User: The target is kinetochore protein SPC25 from Cellia, possibly a single domain of it: MKMSADKPDFEDNVPTEQHLKELLTTAIELDANISEIEQERNKASEQLDAVWSRIHQAIVNEAELKRKRATIQQLNNDFSIQVHRQKKEESFMDQFKALQNAMGITIVCKPELKTTEITFDDALKTKVSFVYDIKGITLGEMYPAHPNVDAIRTQLSETGDLLGFLSTLRKKLTLQNV

The starting design is a 69-residue minibinder: SLLTDAFRKALDARADGFTSDEALDLVVEALENDPDVTPDEVESTEANVDVVLSSFGEDFDWSEWLLGN

Where do they meet?

Advisor: The site is mostly helical. Target residues Gln95 to Met103 face the binder's first helix, while a stretch running roughly from Ala151 to Lys172 meets that helix, a long loop and the fourth helix. All structures and outcomes here are computed predictions of the interface, not measurements. Each variant is compared with the reference, the best design so far.

User: What happens with leucine in place of the binder's Phe56?

Advisor: This loop residue rests against target Leu162 and Leu163. The variant comes out behind in the prediction. Its placement is too uncertain to assign contacts, though the leucine pair may prefer a broad aromatic ring.

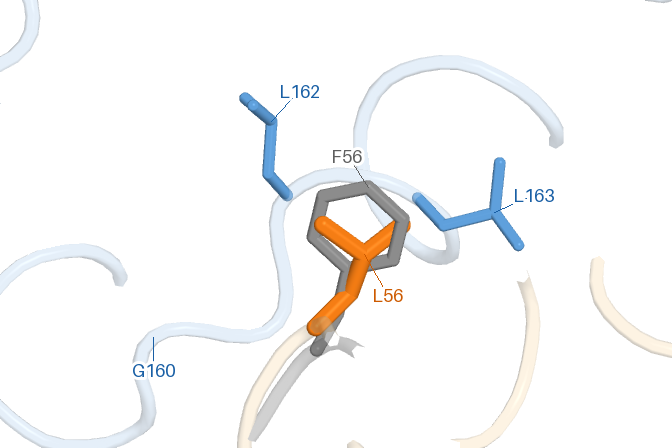
Leucine in place of Phe56 near target Gly160, Leu162 and Leu163, with the old side chain gray, the new one orange and target residues blue. Dashes in these pictures mark polar contacts in a single prediction; some don't hold up in repeat predictions, and the text doesn't count them.

User: And valine in place of Phe60?

Advisor: In the same loop, Phe60 touches target Gln155, Thr159 and Asp161, and its backbone hydrogen-bonds to Asp161. The prediction puts this variant about level, so the reference stays. Valine keeps all but the Gln155 contact. Small adjustments nearby, including a backbone hydrogen bond from binder Trp65 to target Asn148, may compensate.

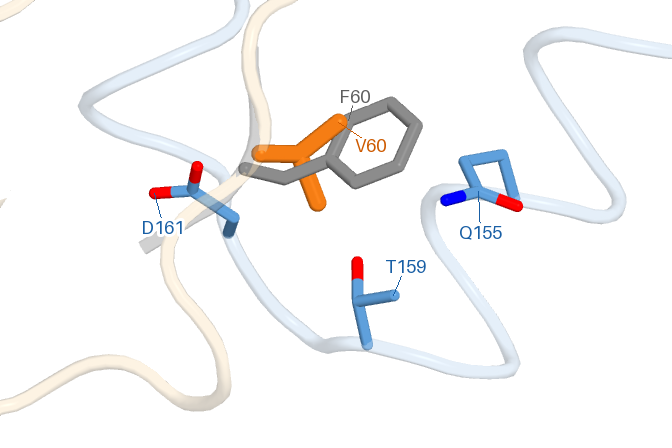
Valine in place of Phe60, with target Gln155, Thr159 and Asp161.

User: What about tyrosine in place of Glu58?

Advisor: Glu58, also in the loop, shares a backbone-to-backbone hydrogen bond with target Thr159. Tyrosine comes out behind. No reliable bound arrangement emerges, and a backbone contact alone does not explain why the side chain matters.

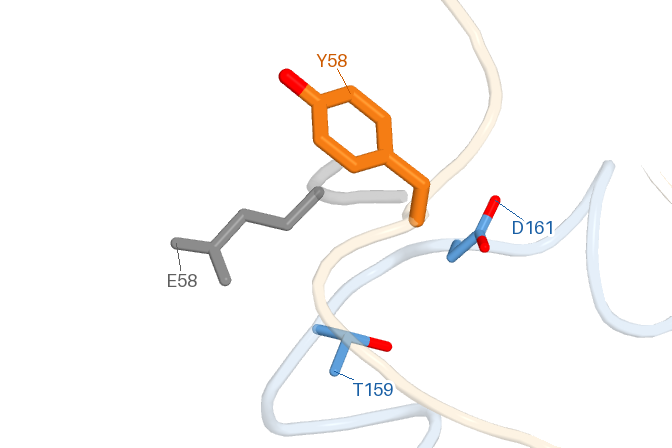
Tyrosine in place of Glu58, overlaid on the reference pose, with target Thr159 and Asp161.

User: Histidine in place of Arg14?

Advisor: From the first helix, Arg14 forms a salt bridge with target Asp161. In the prediction, the mutation falls behind. The model cannot settle on a pose, but histidine, shorter and mostly uncharged, is probably a poor partner for that aspartate.

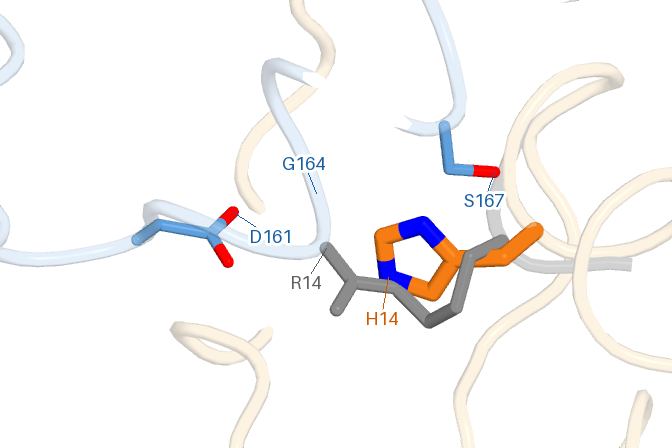
Histidine in place of Arg14, with target Asp161, Gly164 and Ser167.

User: How does tyrosine do in place of Arg8?

Advisor: This first-helix arginine hydrogen-bonds to the backbone of target Asn101, touches Ala102 and lies near the similarly charged Arg170. The result is essentially a tie. Tyrosine only grazes Ala102, so relief from charge repulsion may offset the lost contacts.

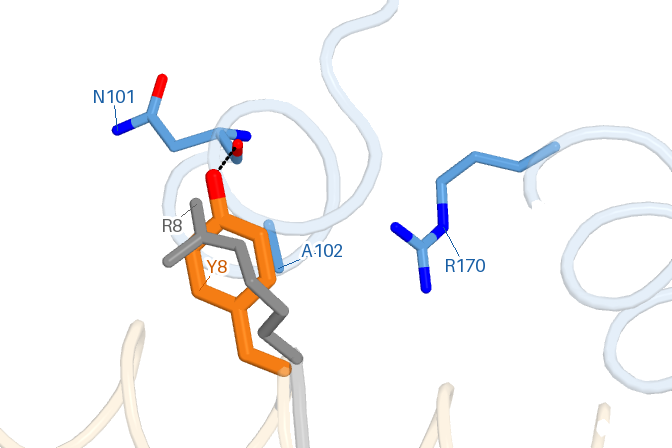
Tyrosine in place of Arg8, with target Asn101, Ala102 and Arg170.

User: Alanine in place of Asp16?

Advisor: Asp16, further along that helix, makes a salt bridge with target Lys171. The variant comes out about even. Alanine hardly reaches the lysine, suggesting that the bridge adds little, as is common where water competes for the charges.

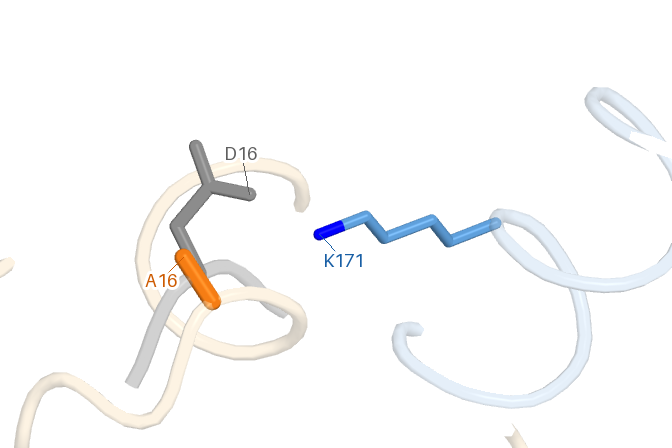
Alanine in place of Asp16, with target Lys171.

User: What does methionine do in place of Leu11?

Advisor: Leu11 sits in the first helix against target Ala102, Met103 and Ser167. The predicted standing is about the same. Methionine keeps Met103 and reaches target Leu163 but gives up the other contacts, apparently an even trade.

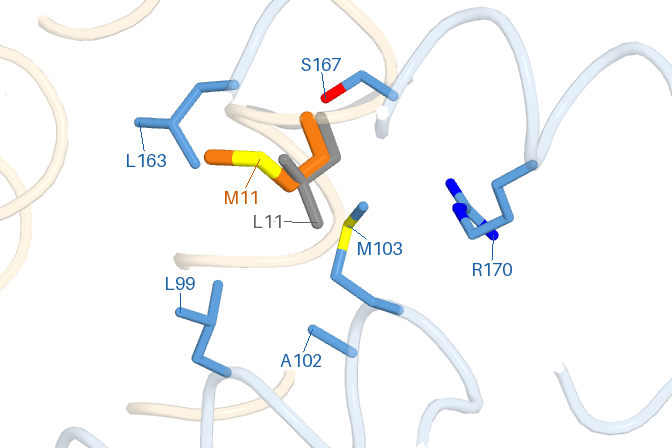
Methionine in place of Leu11, with target residues including Ala102, Met103, Leu163 and Ser167.

User: And leucine in place of Arg8?

Advisor: Arg8 still has its hydrogen bond to target Asn101, its contact with Ala102 and its proximity to Arg170. Leucine comes out level with the reference. It touches target Ala102, while binder Thr4 loses its contact there. As with tyrosine, removing both a hydrogen bond and a repulsion may cancel out.

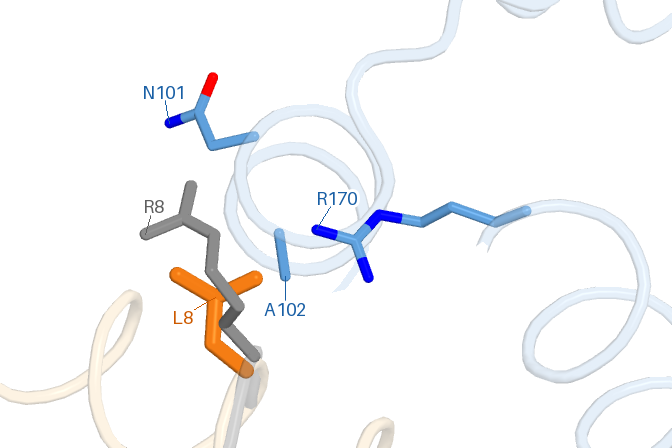
Leucine in place of Arg8, with target Asn101, Ala102 and Arg170.

User: Valine in place of Leu66?

Advisor: In the fourth helix, Leu66 lies against target Ile152, Phe165, Thr168 and Leu169, with a backbone hydrogen bond to Lys172. This variant comes out far ahead in the prediction and becomes the reference.

Valine keeps those packing partners and rests against Lys172, while its backbone now hydrogen-bonds to target His146. Binder Trp65 gains a backbone hydrogen bond to target Asn148, and binder Trp62 adds packing against target Asp161. The shorter side chain may let this end of the binder seat better while still covering the hydrophobic patch.

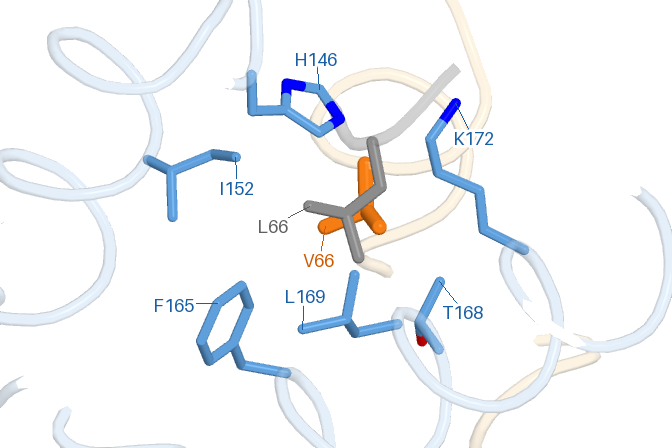
Valine in place of Leu66, with target His146, Ile152, Phe165, Thr168, Leu169 and Lys172.

User: What about arginine in place of Leu67?

Advisor: In the reference, this neighbor of Val66 leans on target Thr168, Lys171 and Lys172. Arginine puts the design far behind. It only brushes target His146, Asn148 and Lys172, and binder Val66 loses target Leu169. Leucine probably suits the lysines' hydrocarbon stems, whereas arginine would be repelled by their charged tips.

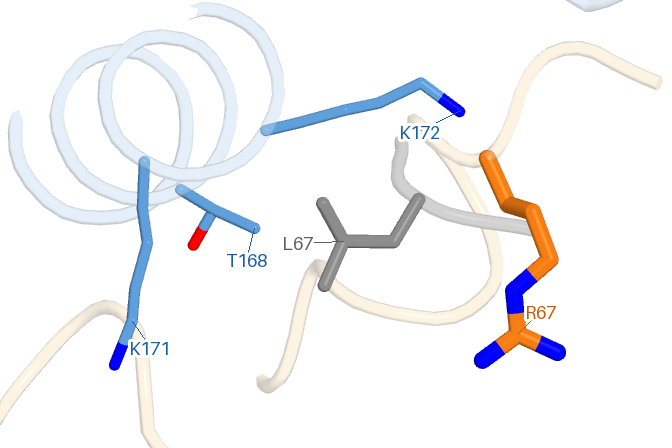
Arginine in place of Leu67, with target Thr168, Lys171 and Lys172.

User: Phenylalanine in place of Leu11?

Advisor: Leu11 now touches target Ala102, Met103, Leu163 and Ser167. The prediction places phenylalanine ahead, and it joins Val66 in the reference. The ring keeps all those partners except Ser167. Meanwhile, target Gln95 gains packing with binder Asn48 and loses it with binder Phe7 and Val52. A large, rigid ring may fill this nonpolar patch better than leucine or flexible methionine, though the contacts alone do not establish that.

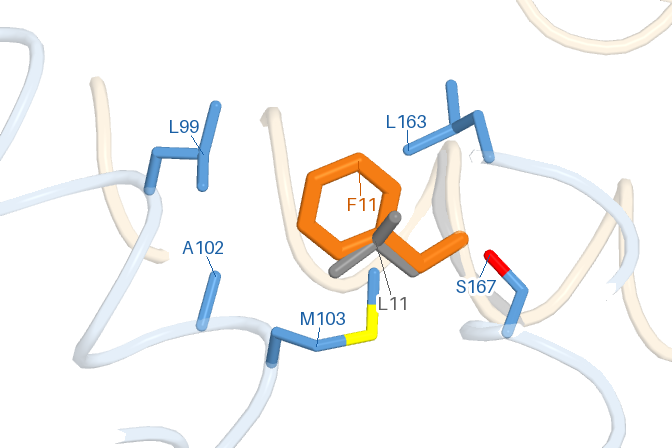
Phenylalanine in place of Leu11, with target Leu99, Ala102, Met103, Leu163 and Ser167.

User: How does serine do in place of Trp62?

Advisor: This loop tryptophan nestles among target Ile152, Gln155, Leu156, Asp161, Gly164, Phe165 and Thr168, and hydrogen-bonds to Asp161. The variant comes out behind by a wide margin. Serine touches only Thr168, the binder shifts, and its Arg14 loses the salt bridge to target Asp161. The indole likely anchors the loop in a space that serine cannot fill.

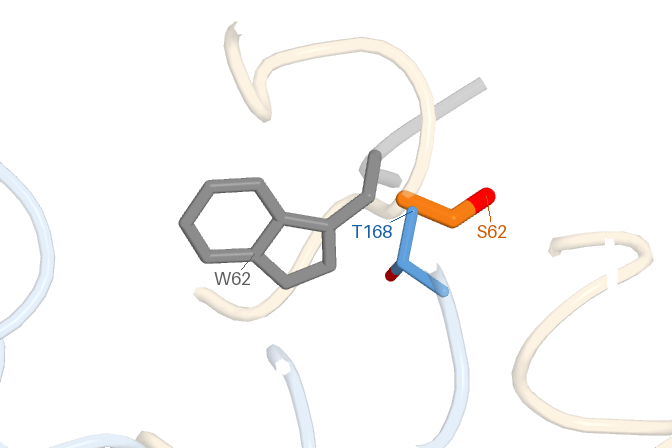
Serine in place of Trp62, with target Thr168 and the old binder overlaid on the new pose.

User: Tyrosine in place of Phe7?

Advisor: Phe7, in the first helix, meets target Ala98 and Leu99. Neither design comes out clearly ahead, so phenylalanine stays. Tyrosine makes the same contacts, which suggests that the ring does the work and the hydroxyl is tolerated.

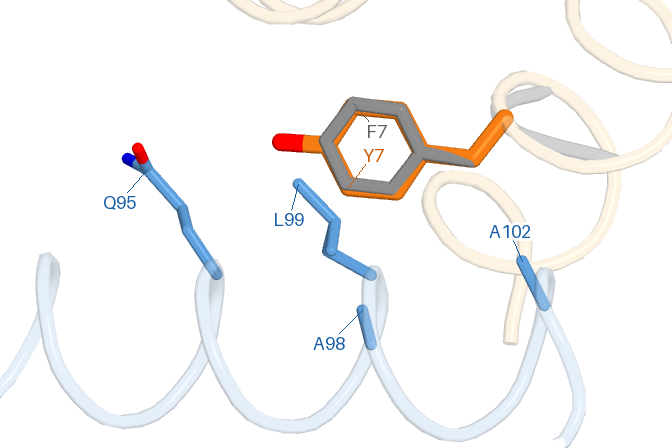
Tyrosine in place of Phe7, with target Gln95, Ala98, Leu99 and Ala102.

User: And phenylalanine in place of Thr4?

Advisor: Early in the first helix, Thr4 touches target Asn101 and Ala102. The prediction leaves this variant far behind. Phenylalanine keeps both partners, but binder Arg8 loses its hydrogen bond to Asn101. Target Leu99 trades binder Val52 for Phe11, and binder Leu67 loses target Lys171. The added bulk may disturb how the whole binder sits.

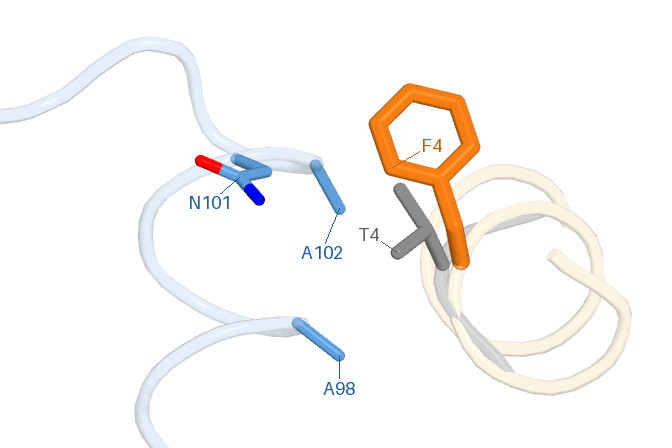
Phenylalanine in place of Thr4, with target Ala98, Asn101 and Ala102.

User: Histidine in place of Gly57?

Advisor: This loop glycine makes a backbone-to-backbone hydrogen bond with target Gly160. Histidine comes out far behind. That bond gives way to contacts with target Thr159 and Asp161, including a backbone hydrogen bond to the latter. Among other changes, binder Arg14 loses its salt bridge and binder Phe11 loses target Leu163. Glycine probably permits a loop shape that histidine cannot easily adopt.

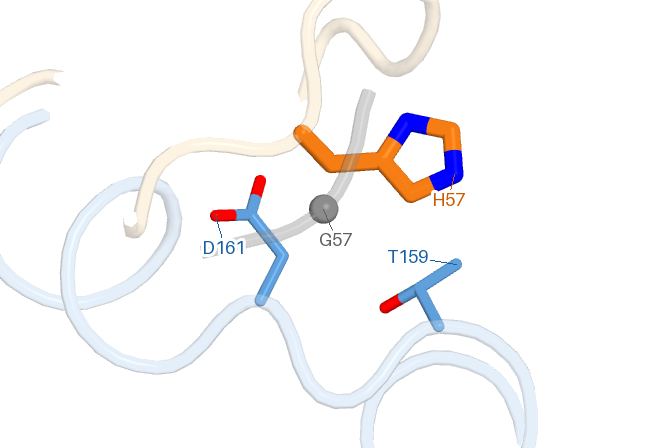
Histidine in place of Gly57, with target Thr159 and Asp161 and the old binder overlaid on the new pose.

User: Which design ranks best overall?

Advisor: It has valine in place of Leu66 and phenylalanine in place of Leu11: SLLTDAFRKAFDARADGFTSDEALDLVVEALENDPDVTPDEVESTEANVDVVLSSFGEDFDWSEWVLGN

It comes out far ahead of the start, with a confidently predicted interface.

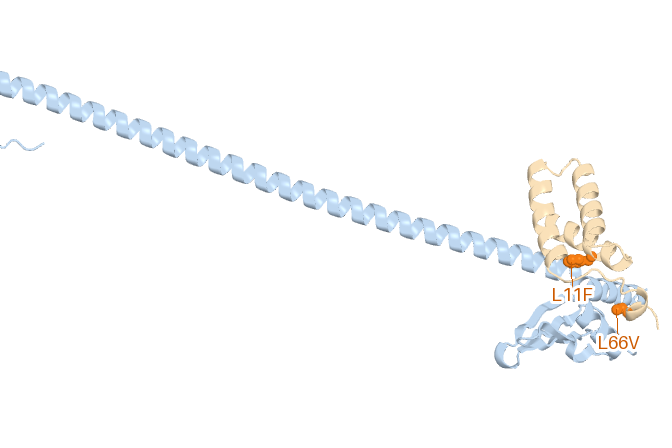
The final complex, with the target pale blue, the binder pale orange, and binder Phe11 and Val66 as orange spheres.

User: What does this target want from a binder?

Advisor: The predictions favor hydrophobic side chains sized to their patches. On the binder, that means Phe11 against target Met103 and Leu163, bulky Trp62 as the loop's anchor, and compact Val66 against target Phe165 and Leu169. They also favor a binder with aromatic Phe56, nonpolar Leu67, Gly57 and Glu58 in the loop, and Arg14 paired with target Asp161.

Binder positions 7, 8, 16 and 60 tolerate the substitutions tried. The predictions argue against a bulky ring at binder position 4, histidine at 14 or 57, leucine at 56, tyrosine at 58, a small polar residue at 62, and a positive charge at 67 beside the target's lysines.